# Shaping a minibinder for an Apple domain-containing protein

The target is an Apple domain-containing protein from Sclerotiniaceae.

Target sequence: MKITTPLTCLFLNFASYTTINAQTAADTINSCQAQNANNFIFASYDGDLAATYAYSLCFPFQIFGNTLESALFCRDAHCSFYSDDDCTTPSAFSITPIPFIQNQGLPTKLTSSLGWKSAKCGSSLVGFTLGQ

Starting minibinder: MEIKSPEAKEVFEELAEILMKVYGIKDKEEAKNQALAYVEVKKDEYGDMKKDGTAGMSEEEIIESVAKERSERFGEKIGEVHKILVKLIFLLQ

Computed backbone of the complex, before any changes:
């Protein structure tokens, strides 16, 4: 969206508010998935701004001065977190990617607790070998 | 975050150790930082499962259910990590 296409923002009227219920969540997941095969998350910011993000692209927790209010995983993902808003400075609290499942919400407190300002996620742990 | 309960401290150490084993983290302090991140990221989701009483399930049933689902999605080793994580989060409530 911010990174790949401005047309992703055209779905703002679906996520113009901060609340998501079960019926809205299912529609959101279906719309997110249908828009792009690589989309993994639907993010709602204050100011009636919403965006979807694809694997490998930087997902900032603040854009245009608007702060992330909620996010819903529309596909399973493994996420690494960063201390800046452009996925440049890895966080000391993100040594390995953290897994999330479809329909799981992303905790918005991340911006204050661990100093995380952005995330980059993959569909798998490619390039990362699980130990014994 | 500060973990004050002796029982919770023990489970936190278990979480750090399994993260080292499963993800190959070599430094114990890095593994503890990762464990703190896991708690922060998952505490609302897993904590809500305890509070909402997922259809009358016991804490042990909830823990096993989460471990099973994560194992099915991400593999047995990641499922084991999340089993310990859910137990820890329940102790921190």
């Amino acid at each position: 969206m911010k990174i790949t296409t401005p047309l992703t923002c055209l779905f703002l009227n679906f996520a113009s508010y901060t609340t998501i219920n079960a019926q809205t969540a299912a529609d959101t997941i279906n719309s997110c998935q249908a828009q792009n095969a690589n989309n993994f998350i639907f993010a709602s910011y204050d100011g009636d701004l919403a965006a979807t993000y694809a694997y490998s692209l930087c997902f900032p927790f603040q854009i245009f001065g608007n702060t992330l209010e909620s996010a819903l995983f529309c596909r399973d993902a493994h996420c690494s977190f960063y201390s800046d808003d452009d996925c440049t400075t890895p966080s000391a609290f993100s040594i390995t990617p953290i897994p999330f499942i479809q329909n799981q919400g992303l905790p918005t407190k991340l911006t204050s607790s661990l100093g995380w300002k952005s995330a980059k996620c993959g569909s798998s742990l490619v390039g990362f070998t699980l130990g014994q | 975050m500060e973990i004050k309960s002796p029982e919770a401290k023990e489970v936190f150490e278990e979480l750090a150790e399994i993260l080292m084993k499963v993800y190959g983290i070599k430094d114990k302090e890095e593994a503890k930082n990762q464990a703190l991140a896991y708690v922060e990221v998952k505490k609302d989701e897993y904590g809500d499962m305890k509070k909402d009483g997922t259809a009358g399930m016991s804490e042990e049933e909830i823990i096993e259910s989460v471990a099973k689902e994560r194992s099915e999605r991400f593999g047995e080793k990641i499922g084991e990590v999340h089993k310990i994580l859910v137990k820890l989060i329940f102790l921190l409530q």

All structures and binding outcomes here are computed predictions, with no experiments behind them.

## The binder's central helices

Does leucine in place of the binder's Arg73 enhance binding? No, predicted binding drops sharply. Arg73, on helix 3, forms a salt bridge with the target's Asp76 and rests against Ile101. The mutant cannot be placed reliably, plausibly because leucine offers that aspartate no positive charge. The starting design remains the running best.

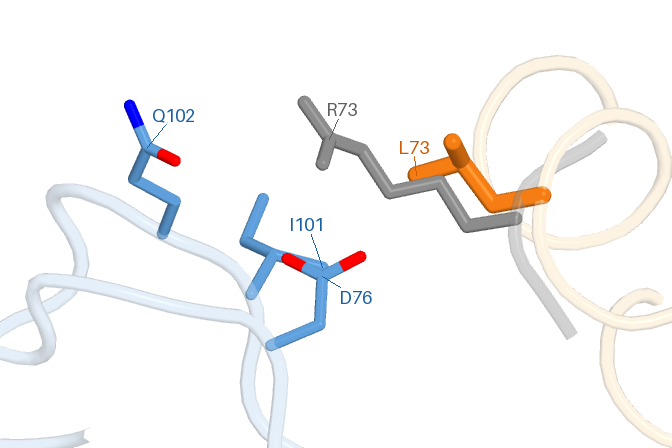
Leucine in place of Arg73, overlaid on the earlier pose near Asp76 and Ile101, with the old side chain gray, the new one orange and target residues blue. These views use one predicted model apiece and draw its polar contacts as dashes; only those that persist from model to model count as bonds in the text.

Is binding predicted to weaken with leucine in place of both Val41 and Phe74? Yes, it is predicted to be much weaker. On helix 2, Val41 nestles among the target's Ile98, Phe100, Leu110 and Trp116, while Phe74 on helix 3 lies against Asp76, His78, Pro99 and Ile101. No dependable pose emerges. Leucine keeps both sites hydrophobic, so shape may matter at one or both.

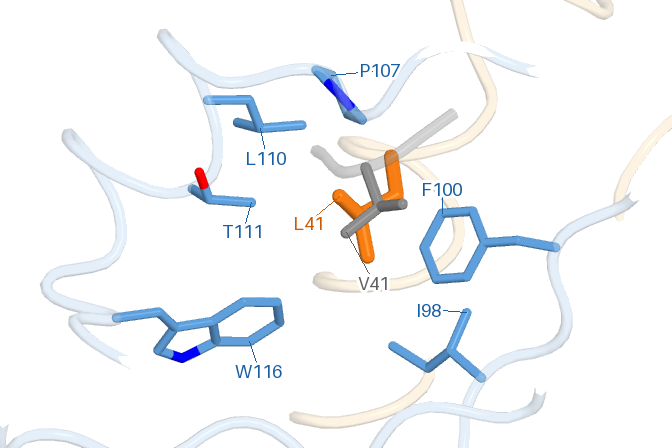
Leucine in place of Val41, among the target's Ile98, Phe100, Leu110 and Trp116.

Is a mutant with arginine in place of Lys50 and serine in place of Ala67 at least as good as the running best? Yes, it is predicted to surpass it. Neither position, on helices 2 and 3 respectively, holds a lasting contact with the target before or after, so the contacts don't explain the gain. Both mutations carry forward.

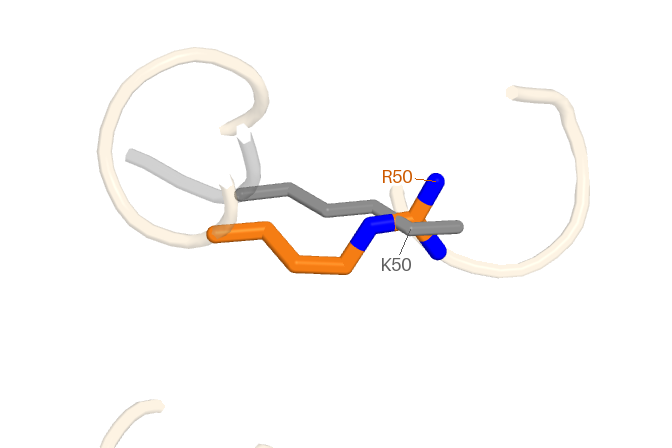
Arginine in place of Lys50, with no target residue close enough to draw.

## Around the target's Pro99 and Gln104

Do tryptophan in place of Arg70 and methionine in place of His82 leave binding unchanged? No, predicted binding goes down, and the pair is dropped. On helix 3, Arg70 touches the target's Ile101, and tryptophan spreads further, onto Pro99, Phe100 and Gln104. On helix 4, methionine gives up the histidine's contact with Pro99. Binder residues Phe74 and Ile78 also gain contacts, so touching more of the target is no guarantee of improvement.

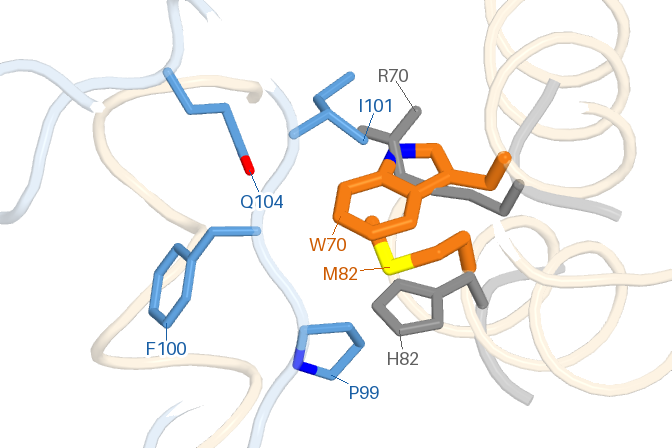
Tryptophan in place of Arg70 and methionine in place of His82, near the target's Pro99, Phe100, Ile101 and Gln104.

Does the binder lose affinity with leucine in place of Val22, valine in place of Asn33 and asparagine in place of Tyr38? Yes, the predicted loss is large, and the pose shifts. Val22 on helix 1 makes a backbone hydrogen bond with the target's Gly131. On helix 2, Asn33 leans on Phe93, while Tyr38 covers Ile98 and Pro99 and bonds to the Pro97 backbone. Their replacements end up at the target's Phe64, Thr52 (only just) and Ala50, respectively. Losing the tyrosine ring may be what unseats the binder, but the mutations aren't separated.

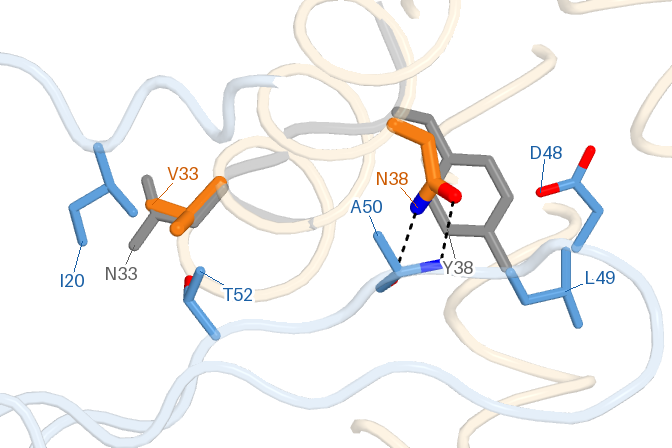
Asparagine in place of Tyr38 and valine in place of Asn33, with the old binder overlaid on the new pose near the target's Ala50 and Thr52.

Does aspartate in place of Lys42 enhance binding? Yes, in the prediction it does, and this mutant becomes the running best. The helix 2 lysine hydrogen-bonds to the target's Gln104 and the Pro99 backbone. Aspartate keeps only the Gln104 bond, while the binder's Phe74 gains contact with Phe100. A glutamine amide can both donate and accept hydrogen bonds, which may be why either charge can partner it.

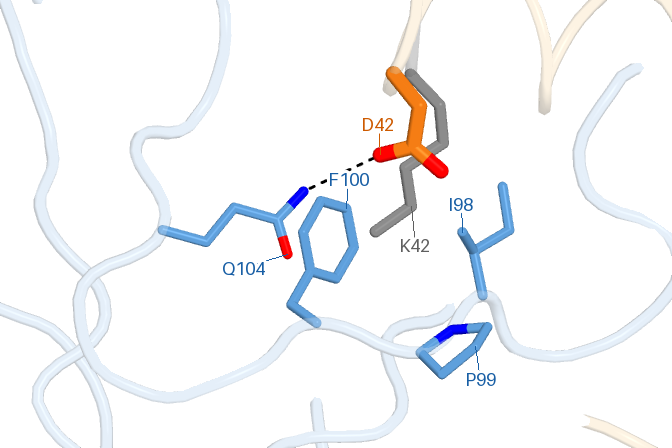
Aspartate in place of Lys42, near the target's Pro99, Phe100 and Gln104.

Is a mutant with glutamate in place of Ile18 and lysine in place of Glu45 expected to bind less well? No, comparable binding is predicted, and the running best stands. Position 18, on helix 1, makes no persistent contact either way. Glu45 on helix 2 only grazes the target's Gln104, and lysine brushes Gln104 and Ile101. Such marginal involvement probably explains the tolerance.

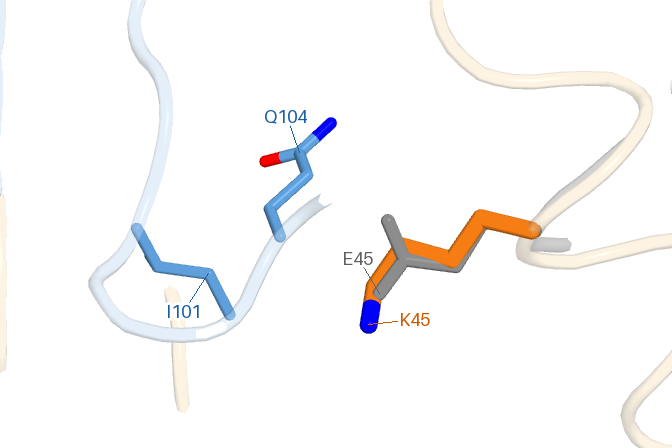
Lysine in place of Glu45, beside the target's Ile101 and Gln104.

## Helix 2 and the flanking contacts

Does a mutant with tyrosine in place of both Lys21 and Ala37, plus leucine in place of Lys77, measure up to the running best? No, it is predicted to fall far short, with no trustworthy pose. Lys21 on helix 1 skims the target's Gly131 and Gln132, and Lys77 on helix 4 hydrogen-bonds to the Gly131 backbone, which leucine's side chain cannot do. Ala37 on helix 2 sits against Phe93 and Trp116, where a tyrosine may not fit.

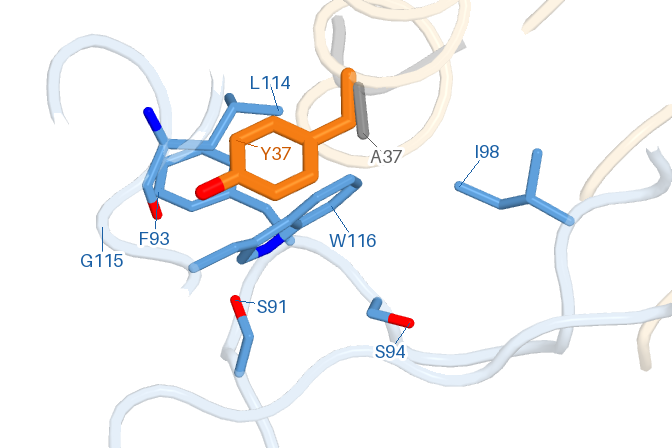
Tyrosine in place of Ala37, overlaid on the earlier pose near the target's Phe93, Leu114 and Trp116.

Is binding unchanged with valine in place of Ile25, tryptophan in place of Tyr38 and glutamine in place of Glu40? No, predicted binding plunges and the placement becomes uncertain. Ile25, in a loop, contacts the target's Ile95 and Thr96. On helix 2, Tyr38 covers Ile98 and Pro99, and Glu40 meets Leu114. A shorter side chain at 25 or a bulkier ring at 38 could spoil the fit, though neither is tested alone.

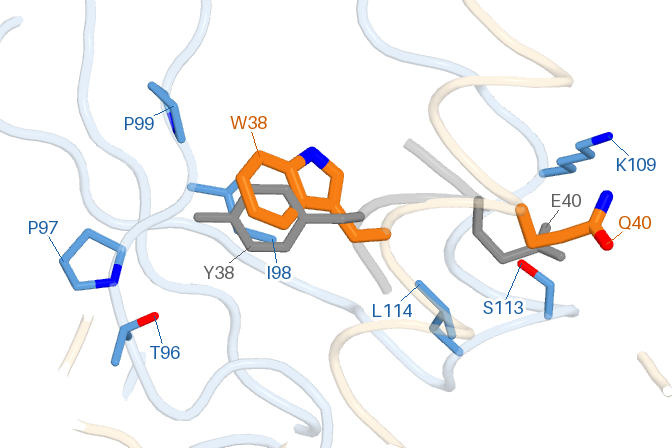
Tryptophan in place of Tyr38 and glutamine in place of Glu40, overlaid on the earlier pose near the target's Ile98, Pro99 and Leu114.

Does methionine in place of Ala37 cost affinity? Yes, a great deal of predicted affinity is lost. Methionine still meets the target's Phe93 and Trp116 and adds Leu114, but its neighbors suffer: Asn33 leaves Phe93, Gln34 loses its bond to the Thr96 backbone, and Tyr38 leaves Ile98. The longer side chain seems to prop helix 2 away from the target, which also fits the earlier tyrosine result.

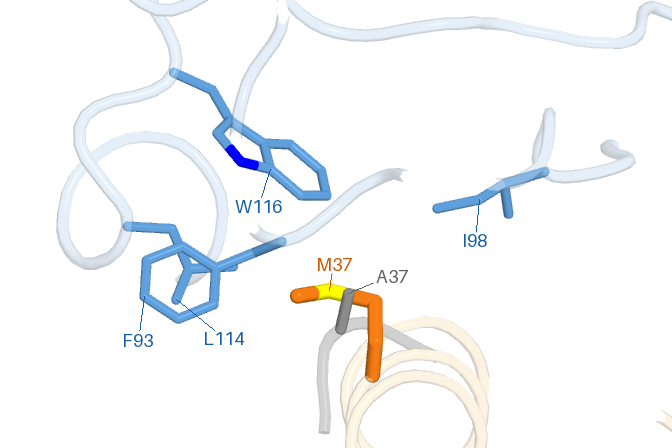
Methionine in place of Ala37, near the target's Phe93, Ile98, Leu114 and Trp116.

Do alanine in place of Arg73 and methionine in place of Ile78 enhance binding? No, they greatly reduce predicted binding and leave no convincing pose. Alanine, like leucine before it, cannot form the salt bridge with the target's Asp76. Ile78 on helix 4 rests on the target's Leu130, so changing it may contribute too.

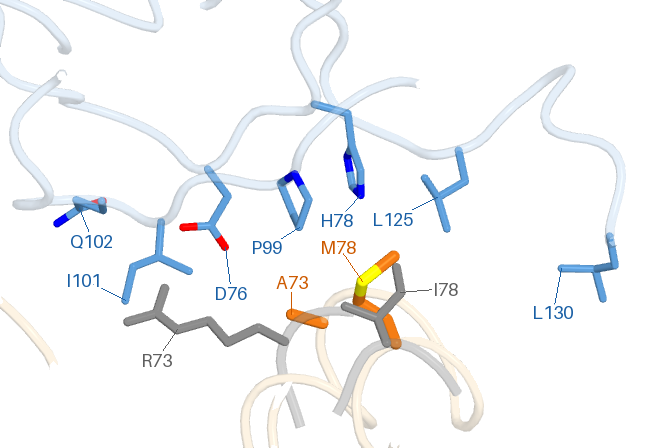
Alanine in place of Arg73 and methionine in place of Ile78, near the target's Asp76, Ile101 and Leu130.

Would one anticipate a drop in predicted binding with lysine in place of Tyr23 and arginine in place of both Lys43 and Glu45? Yes, the predicted drop is steep, and the model settles on no clear arrangement. On helix 2, Lys43 makes no lasting contact and Glu45 hardly reaches the target. Tyr23 on helix 1 lies against the target's Thr96, Leu125 and Leu130. Putting a charge on that largely hydrophobic patch is the likeliest cause.

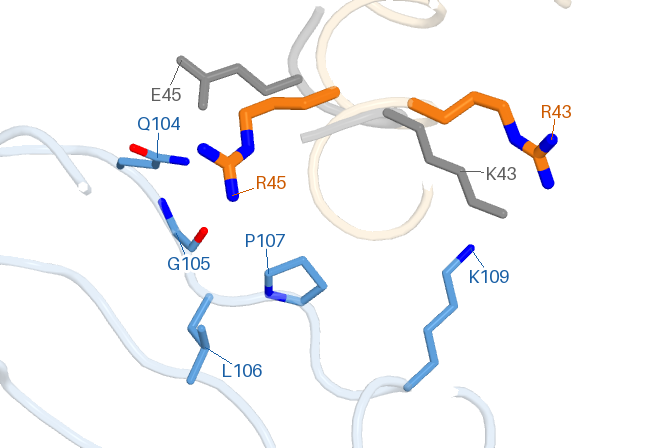
Arginine in place of Glu45 and Lys43, overlaid on the earlier pose near the target's Gln104, Pro107 and Lys109.

## Along the target's Ser94 to Gln104 stretch

Is a mutant with tyrosine in place of Asp42, isoleucine in place of Gly53 and phenylalanine in place of His82 at least as good as the running best? Yes, it is predicted to be better, and all three mutations are kept. Tyr42 retains the hydrogen bond to the target's Gln104, adds packing against it and restores the bond to the Pro99 backbone. Phe82 rests on Pro99 as histidine did, and loop position 53 stays clear of the target. Rings pack well against proline, and tyrosine combines a ring with a hydroxyl, but the credit can't be divided.

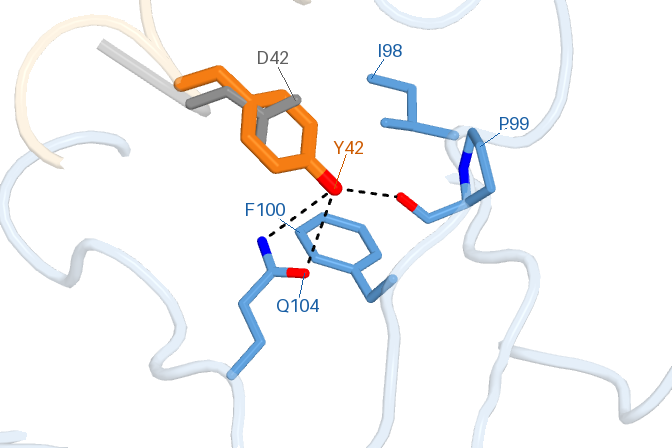
Tyrosine in place of Asp42, near the target's Pro99, Phe100 and Gln104.

Do histidine in place of Gln34 and serine in place of Arg70 leave binding unchanged? No, predicted binding falls steeply. Gln34 on helix 2 hydrogen-bonds to the target's backbone at Ile95 and Thr96. Histidine bonds to Thr96 but loses Ile95. Serine gives up Arg70's contact with Ile101 and its bond to Gln104. The binder's Val22, Tyr23 and Ile25 also lose contacts, suggesting wider loosening.

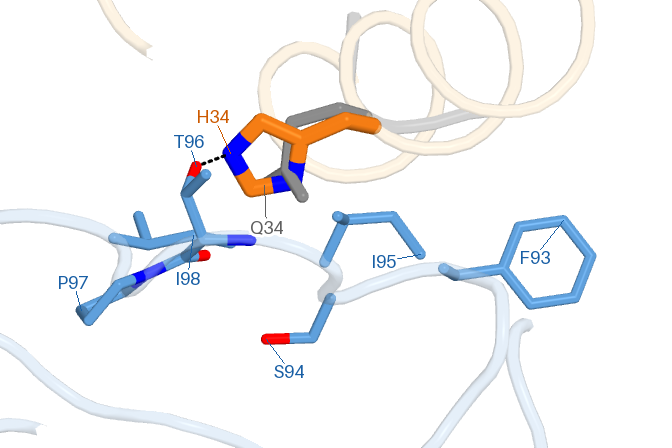
Histidine in place of Gln34, near the target's Ser94, Ile95 and Thr96.

Does the binder lose affinity with isoleucine in place of Gln34? Yes, the predicted loss is severe, and no reliable pose is found. Isoleucine's side chain cannot hydrogen-bond to the target's Ile95 and Thr96 backbone. Together with the histidine result, this suggests that the glutamine amide's reach and geometry matter.

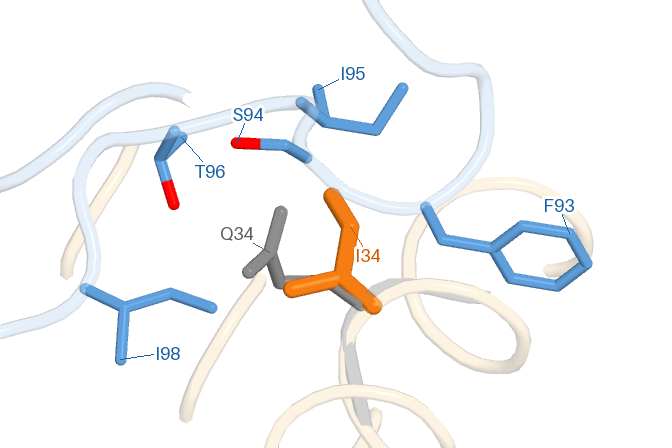
Isoleucine in place of Gln34, overlaid on the earlier pose near the target's Ser94, Ile95 and Thr96.

Do isoleucine in place of Tyr23 and valine in place of Phe82 enhance binding? No, predicted binding is much reduced. Isoleucine keeps the target's Thr96 but loses Leu125, Phe128 and Leu130, and valine no longer holds Pro99. The binder's Val22 loses its bond to Gly131 and Tyr42 lets go of Gln104, despite new contacts from Val41 and Glu45. Smaller hydrophobic side chains apparently lack the rings' reach.

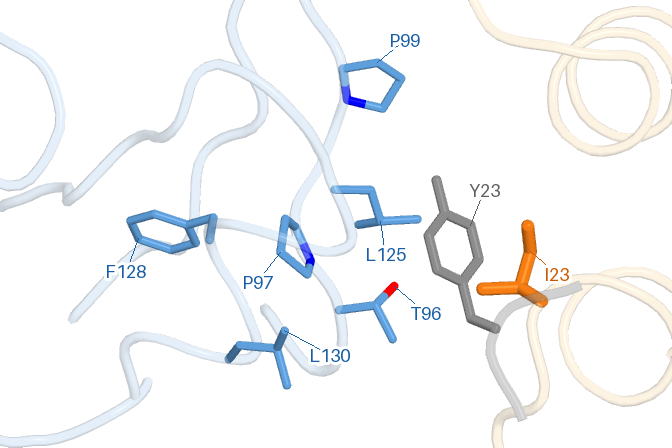
Isoleucine in place of Tyr23, near the target's Thr96, Leu125, Phe128 and Leu130.

## What this target wants

The best design overall carries Tyr42, Arg50, Ile53, Ser67 and Phe82. It is predicted to bind far better than the starting design, with a confidently modelled interface.

Final sequence: MEIKSPEAKEVFEELAEILMKVYGIKDKEEAKNQALAYVEVYKDEYGDMRKDITAGMSEEEIIESVSKERSERFGEKIGEVFKILVKLIFLLQ

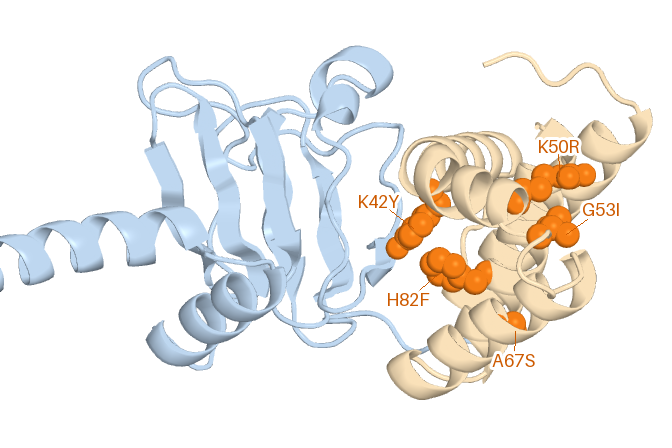
The final complex, with the target pale blue, the binder pale orange and side chains that differ from the start as orange spheres.

The predictions most directly favor three binder residues: a small Ala37 against the target's Phe93 and Trp116, a Gln34 amide for the Ile95 and Thr96 backbone, and a positive Arg73 opposite Asp76. Position 42 suits a hydrogen-bond partner for the target's Gln104, with tyrosine in the best design.

Less directly, since these positions only change in combination, the predictions favor rings at binder positions 38, 74 and 82 around the target's Pro99, and Tyr23 on its Leu125, Phe128 and Leu130 patch. They also favor keeping a compact Val41 by the target's Phe100, Leu110 and Trp116, and Arg70 by Ile101 and Gln104.

They argue against bulk at 37, losing the charge at 73, losing the amide at 34 and trading the interface rings for nonaromatic side chains.